A glutamine on a strand of the target, an NADPH-dependent FMN reductase-like domain-containing protein from Bacteroidota, offers a binder hydrogen bonds through both its backbone and its side chain. Beside it runs a helix bearing hydrophobic and charged residues. The binder is a 117-residue nanobody, numbered sequentially rather than by an antibody scheme.

Target sequence: MKVEYYLTVSGSPHPDSANSRLLAALAALSPVATKSSFPVDHLPLFQPSLDQSPLSPSVIEWRRDWELARAVVISTPAYLDNLPGVLKNALDWLTTPGVAQDKPVLALTFCPHAPRGAHAMESLLWSLQALGTRVVAQLPCYQNEVSFDKNGDIEAGPEREILTEALRLLP

Starting nanobody: QLQLVESGGGLVQAGGSLRLSCTASGSTLYMGWFRQGPGKEREFVAVIRVSDGSTYYVDSVKGRFTISRDNAKNTLYLQMNSLKSEDTAVYYCAAIRLSGNLLRVYWGKGTRVTVSS

Predicted complex (target, then binder):
């Protein structure tokens, strides 16, 4: 079945987190319908021995979200100058061949202020490369540079425009 | 790695005009003007998308300011007419560039505009 949506993935999936808030705001900017992924912090811890039938229903849903998505938008904070463990764990579950292969990805970090998140971005890009995804753009974003209005939409400014242009790079 | 150089600021009487310039050292996807008045946060003024020339302005400057770009010179302009004291600010050029797959915002150092009554 062909599905026409961008999958949004938060490295900090709590709905009140800055990264989840940013991804919700991107839905209003997107020319294509968006779907929030299965929350990464609800996945079991990856072990290669567990990547067999029967799979956890959460892993099945997570892989299906990626398989059906037209493209994926990831926004992550940096914990200990690296990826949140829950996000890295979620990516580990995509190691099965074909699940993420050639998937277009927009990679965002959304950290409090520059230059935070650079190592998290590098680590994310290594994992995305190992998964065989096609990263169309990487964009470090900073919380102190993005303003949201009362409706949760991104206010006019260069950050809104760069995020809009980043989304336009997705197929 | 992208450099933005603003010019054209100065002292002007209310009701007067100024033209700001910003030259980029390389290609950009998007360029715009922001300003920061005394004791205020930086605010959006106007933007132009390089690919199609589309523009967008904050409401307080619509009809008075015009953003334009000379593609051959990589130079952004802001024509400011009917200036008011509330337009007093440091004006910053901003640009969005894609280098490889890296998107970044770059900022100029700013040019001061003072509107006297």
């Amino acid at each position: 079945m062909k599905v026409e949506y961008y999958l949004t993935v938060s490295g900090s999936p709590h709905p009140d987190s800055a990264n989840s808030r940013l991804l919700a705001a991107l839905a209003a900017l997107s020319p294509v319908a968006t779907k929030s992924s299965f929350p990464v912090d609800h996945l079991p811890l990856f072990q290669p021995s567990l990547d067999q039938s029967p799979l956890s229903p959460s892993v099945i849903e997570w892989r299906r979200d990626w398989e059906l998505a037209r493209a994926v938008v990831i926004s992550t904070p940096a914990y200990l100058d690296n990826l949140p463990g829950v996000l890295k764990n979620a990516l580990d579950w995509l190691t099965t061949p074909g699940v993420a292969q050639d998937k277009p990805v927009l990679a965002l970090t959304f950290c409090p202020h520059a230059p935070r998140g650079a190592h998290a971005m590098e680590s994310l890009l290594w994992s995305l490369q190992a998964l065989g995804t096609r990263v169309v753009a990487q964009l470090p974003c900073y919380q102190n540079e993005v303003s949201f209005d009362k409706n949760g939409d991104i206010e006019a400014g260069p950050e809104r425009e760069i995020l809009t242009e980043a989304l336009r790079l997705l197929p | 790695q992208l450099q933005l150089v603003e010019s054209g600021g100065g002292l002007v009487q209310a009701g007067g005009s100024l033209r700001l310039s910003c030259t980029a050292s390389g290609s950009t996807l998007y360029m715009g003007w922001f300003r920061q008045g005394p004791g205020k946060e930086r605010e959006f003024v106007a933007v132009i998308r390089v690919s199609d020339g589309s523009t967008y302005y904050v409401d307080s400057v619509k009809g008075r300011f015009t953003i334009s770009r000379d593609n051959a010179k990589n130079t952004l302009y802001l024509q400011m007419n009917s200036l008011k004291s509330e337009d007093t600010a440091v004006y910053y050029c901003a640009a969005i560039r894609l280098s490889g797959n890296l998107l970044r915002v770059y900022w100029g150092k700013g040019t001061r505009v003072t509107v006297s009554s």

All structures and binding effects described here are computed estimates that await experimental confirmation. Each candidate is made from, and compared with, the best design so far, called the parent. Mutations always refer to the binder.

The first candidate carries N101G. In the parent, N101 holds the strand glutamine, target Q138, through a backbone-to-backbone hydrogen bond and a further hydrogen bond. The predicted consequence is that binding deteriorates sharply. The mutant cannot be placed reliably on the target, perhaps because glycine both removes the side-chain amide and loosens the backbone.

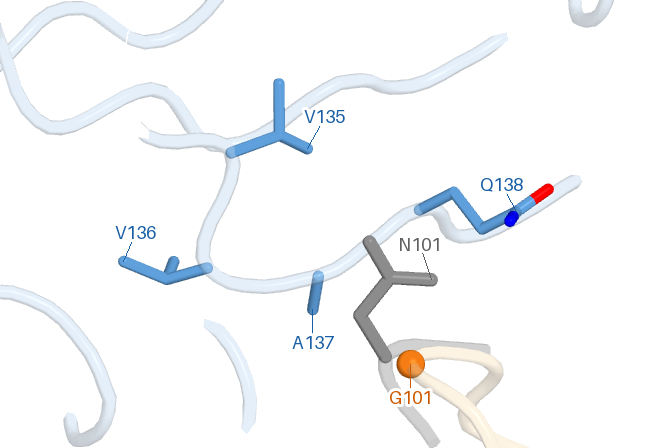
N101G, with the old side chain in gray, the new residue in orange and target V135, V136, A137 and Q138 in blue. In every panel, a dashed line is a polar contact in that particular model; the text counts only contacts that most of the models share.

R49N replaces an arginine that forms a salt bridge with target E165 and lies against the like-charged R168. The binder bearing it is predicted to hold the target less well than the parent does. No dependable binding mode emerges, but losing the attraction to the acidic helix plausibly costs more than relief from R168 returns.

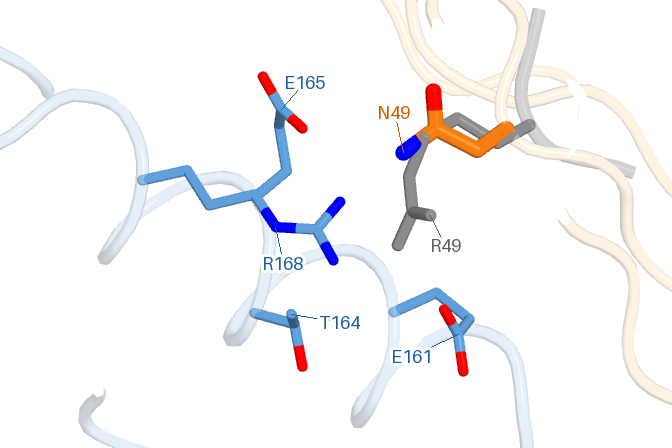
R49N beside target E161, T164, E165 and R168.

N101Y puts an aromatic ring in place of the amide at target Q138. Binding is expected to fall far below that of the parent. The model settles on no clear complex, so it is only an inference that tyrosine cannot reproduce the hydrogen bonding of the shorter asparagine.

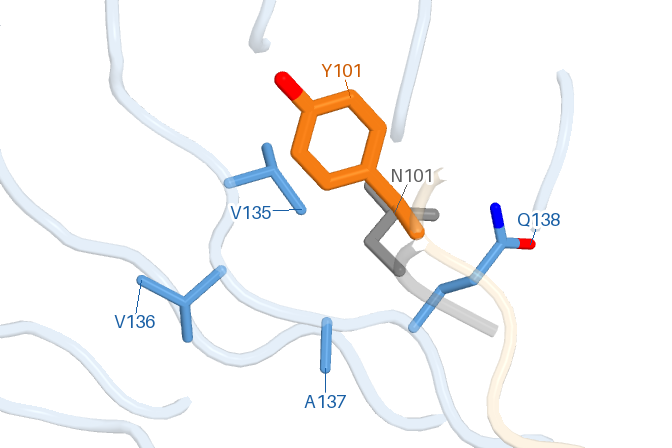
N101Y alongside target V135 to Q138.

L98W enlarges a leucine that rests against target L169. With this mutation, the binder is predicted to bind far less avidly. Its position on the target becomes uncertain; the indole may be too bulky for a space that accommodates leucine.

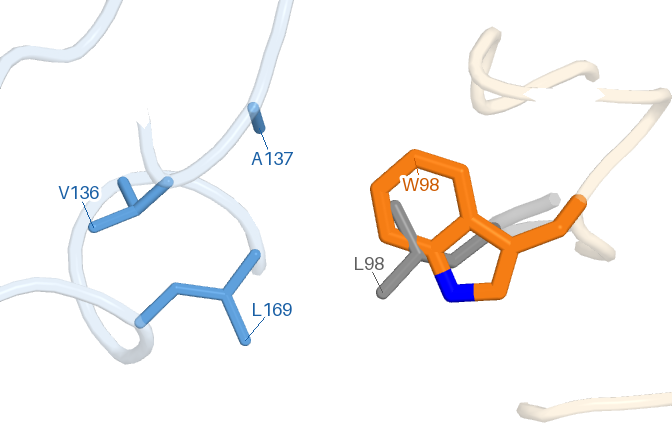
L98W near target V136, A137 and L169.

L103I alters a leucine that pairs with the backbone of target Q138 and reaches between strand and helix to A137, L139, I162 and A166. Following this mutation, the modelled complex is less stable. Isoleucine keeps the backbone bond but loses I162. Other contacts shift as well: binder V105 also leaves target I162, for example, while binder L29 meets target E165. Branching closer to the backbone probably compromises the reach across to the helix.

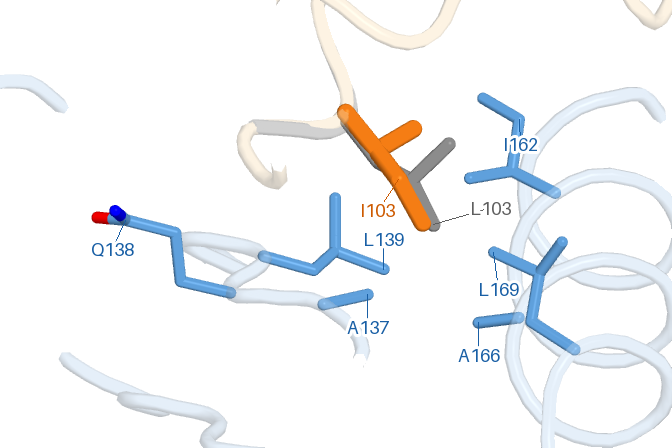
L103I among target A137, Q138, L139, I162, A166 and L169.

The next candidate combines Y56W, at a residue that only grazes target R160, with L102Y, at one that leans on Q138. For this pair, the prediction is weaker binding. No trustworthy arrangement is available to explain the loss, and either larger side chain could be responsible.

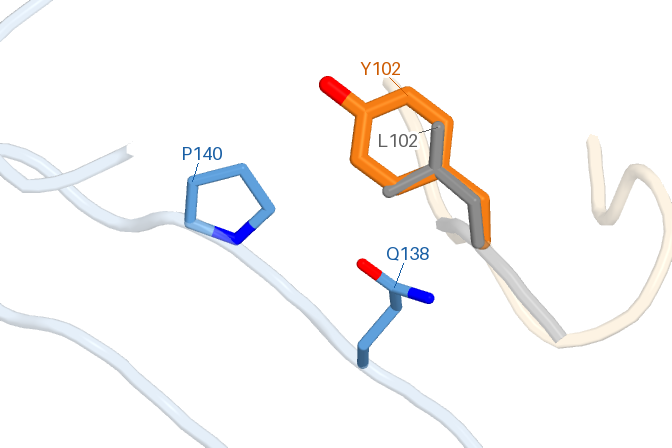
L102Y with target Q138 and P140.

L103V shortens the leucine that spans target L139 and I162. This binder is expected to adhere far less well than the parent. It adopts no well-defined position, and valine, branched like isoleucine but smaller, presumably leaves more of the hydrophobic groove unfilled.

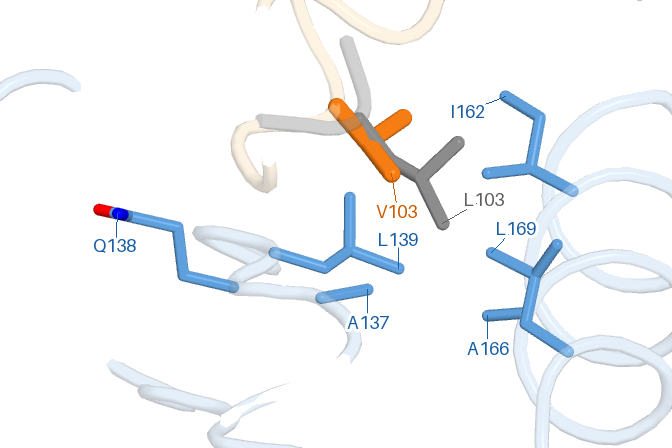
L103V facing target L139, I162, A166 and their neighbors.

N101D turns the amide at target Q138 into a carboxylate of nearly the same shape. Computed binding decreases steeply relative to the parent. The geometry is unresolved, but the result suggests a need for a neutral side chain or a hydrogen-bond donor, and aspartate is neither.

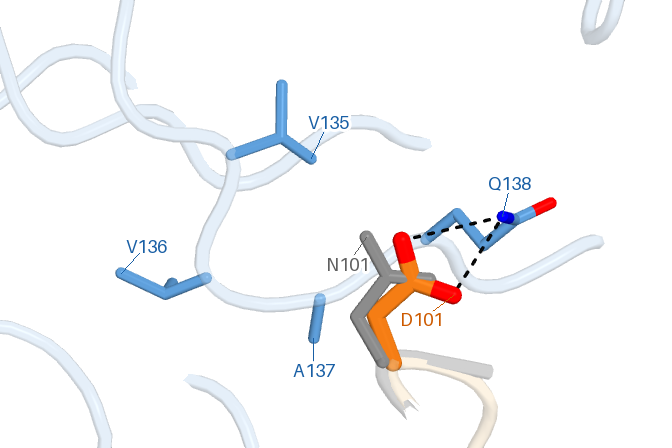
N101D next to target V135, V136, A137 and Q138.

Y30V and S99T are introduced together. Binder Y30 hydrogen-bonds to target E161 and lies across E161 and E165, whereas S99 has no lasting contact. With both mutations, the binder is predicted to bind far more avidly, and it becomes the parent. V30 retains only the contact with E165, and T99 still has no steady partner. The contacts do not explain the gain; the two β-branched residues may favor a suitable loop shape, but neither can be credited alone.

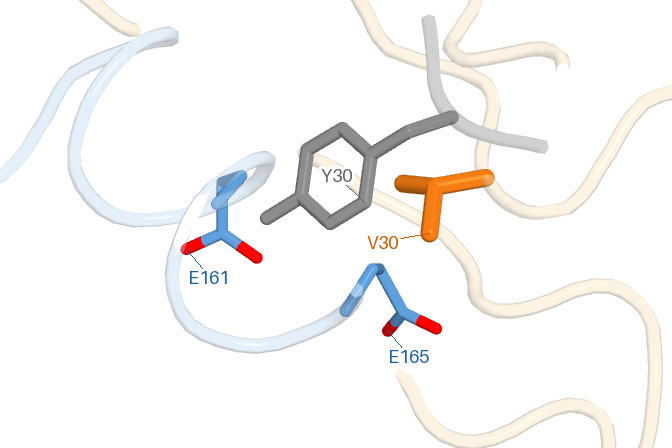
Y30V against target E161 and E165.

On this background, V47A trims a residue that brushes target E161, and L103D puts a charge in place of the leucine, which now touches L139, I162, A166 and L169. The resulting complex is computed to be far less stable. No reliable structure is obtained. Burying a carboxylate among hydrophobic residues is the likelier cause, although V47A may contribute.

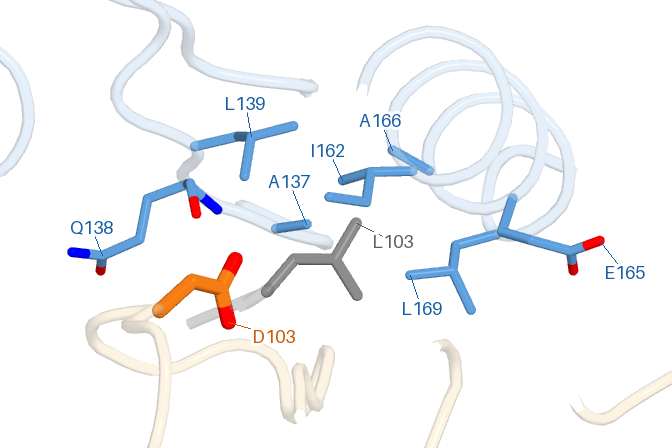
L103D amid target residues including L139, I162, E165, A166 and L169.

N101Y is now made in the new parent, where the asparagine keeps its hydrogen bonding to target Q138. The prediction is that binding deteriorates. Y101 preserves the backbone bond and touches target V136, and binder F44 gains a contact with target A156, but the other bond to Q138 disappears. The added packing apparently fails to repay that polar interaction.

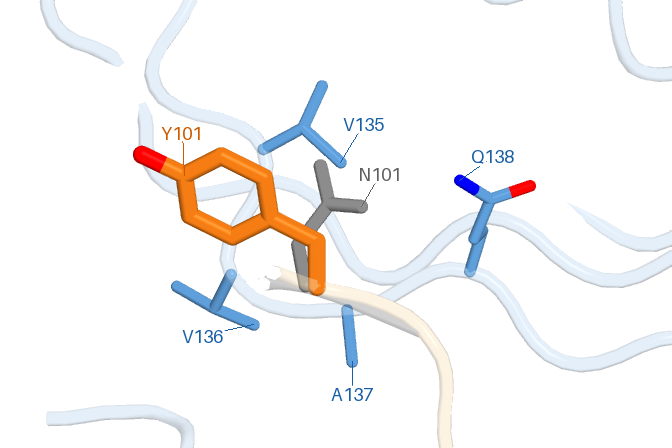
N101Y with target V136, Q138 and adjacent residues.

L98F places a phenyl ring at the position that contacts target L169. The binder bearing it is modelled as holding the target far less well than the parent. F98 keeps L169 and adds A137, so lost contacts do not account for the result. Taken with L98W, it suggests that aromatic bulk fits poorly here.

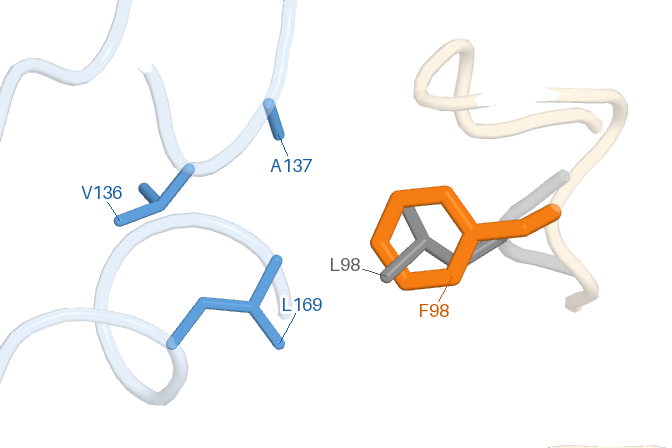
L98F beside target V136, A137 and L169.

L103N substitutes a polar side chain of similar size for the leucine lying on target L139, I162, A166 and L169. Binding is expected to drop greatly. The variant finds no convincing placement, which suggests that even an uncharged polar group is costly to bury in this groove.

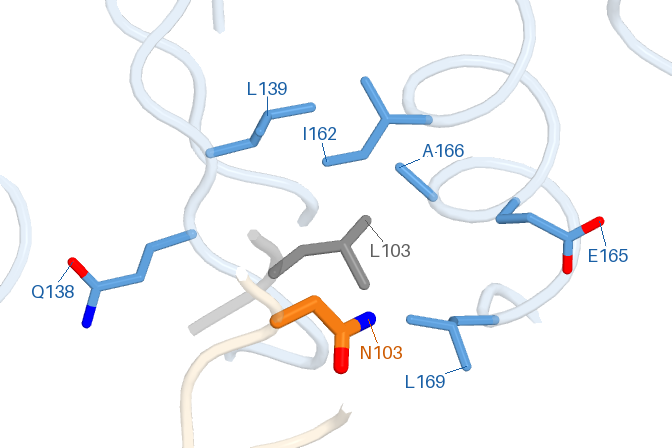
L103N laid onto the parent's pose, with target L139, I162, A166 and L169.

R49K exchanges one base for another at the residue that pairs with target E165 and touches R168. With lysine, the binder is predicted to bind about as before, and the parent is retained. K49 keeps the salt bridge and remains near R168 without packing against it. Set beside R49N, this implies that positive charge matters more than the guanidinium group itself.

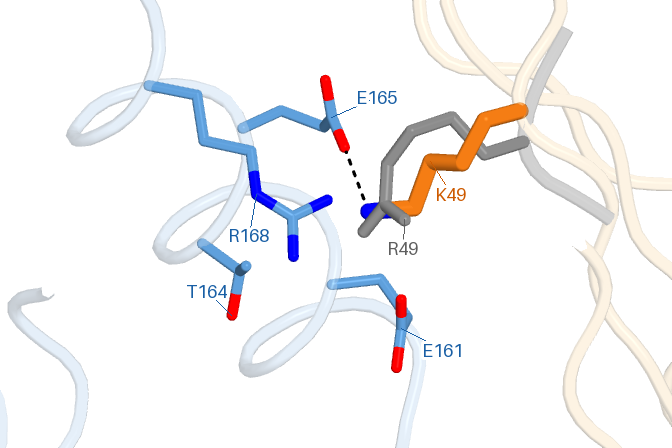
R49K near target E161, T164, E165 and R168.

V105Y enlarges a valine whose only partner is target I162. Following this mutation, the modelled complex is more stable, and the candidate becomes the parent. Y105 keeps I162, lies against P158 and hydrogen-bonds to the backbone of that proline. Tyrosine seems to suit this end of the helix because its ring covers nonpolar surface while its hydroxyl reaches a carbonyl.

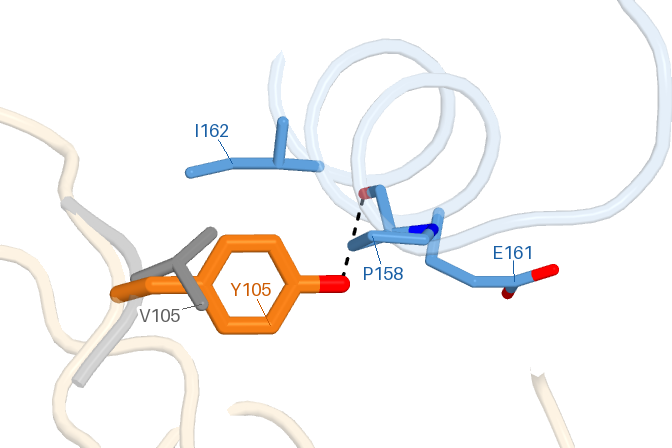
V105Y with target P158, E161 and I162.

S51W, at a position with no persistent target contact, is paired with L103S, which removes the leucine from target L139, I162, A166 and L169. The computed result is a severe loss of binding. The complex is too uncertain to inspect and the two effects cannot be separated, but a small polar residue at 103 would fit the pattern of earlier losses there.

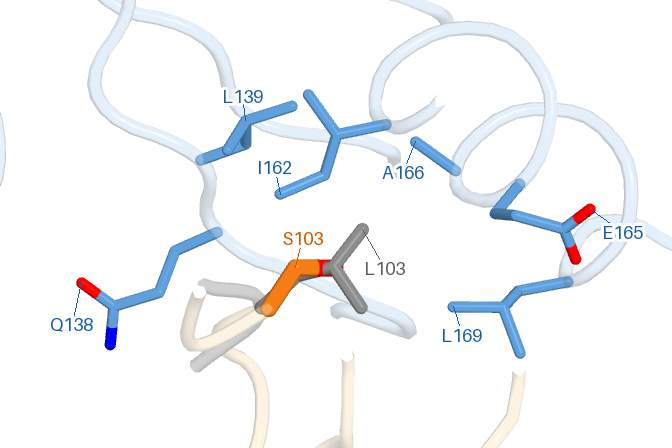
L103S superimposed on the parent's pose, with target L139, I162, A166 and L169.

I96V removes a single carbon from a side chain that touches target E161 and I162. The binder bearing it is predicted to hold the target better than the parent, and the mutation is kept. V96 contacts only I162, while binder L29, V30 and F44 gain contacts with target E165, E161 and G157, respectively. Binder R49 gives up its salt bridge with E165 and its packing on R168, and pairs with target E161 instead. The smaller side chain may let the helix settle differently against the nanobody.

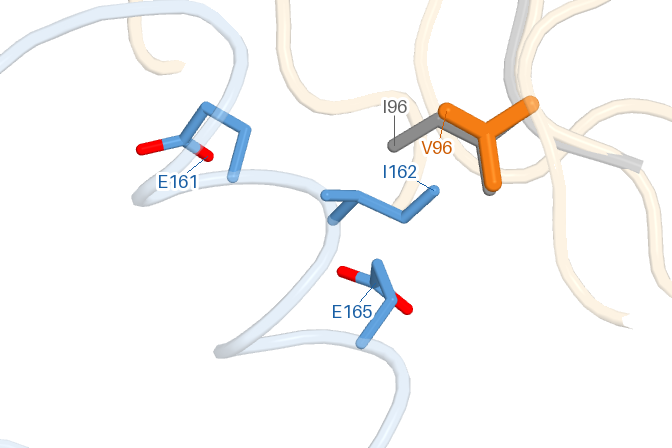
I96V beside target E161, I162 and E165.

The best design overall thus carries Y30V, I96V, S99T and V105Y. Its interface is modelled with confidence, and it is predicted to bind far better than the starting nanobody.

Final sequence: QLQLVESGGGLVQAGGSLRLSCTASGSTLVMGWFRQGPGKEREFVAVIRVSDGSTYYVDSVKGRFTISRDNAKNTLYLQMNSLKSEDTAVYYCAAVRLTGNLLRYYWGKGTRVTVSS

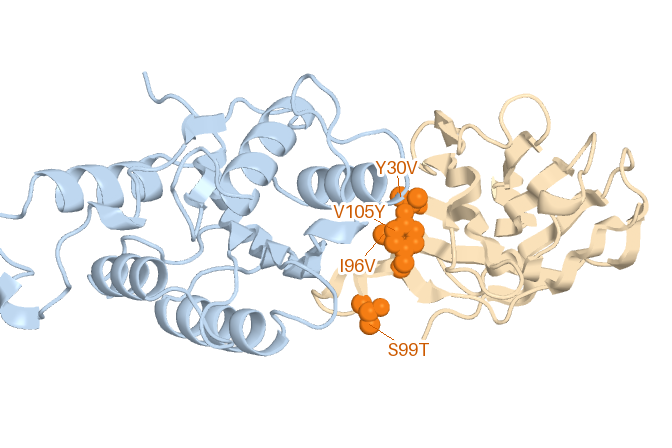
The whole final complex, with the target in pale blue, the binder in pale orange and the side chains that differ from the start as orange spheres.

Against this target, the predictions favor a binder that pairs with the strand at Q138 and fills the hydrophobic groove beside it. Binder N101 and L103 carry that pairing: position 101 is best served by the asparagine amide, and position 103 by a leucine reaching target I162, A166 and L169. Along the helix, the preferred binder residues are leucine at 98 against L169, a compact valine at 96 against I162, tyrosine at 105 against P158, and a positive charge at 49 near the glutamates. Valine at 30 and threonine at 99 are supported only as a pair. The predictions argue against β-branched, polar or charged residues at 103, glycine, tyrosine or aspartate at 101, aromatic rings at 98, loss of the charge at 49, and joint enlargement of 56 and 102.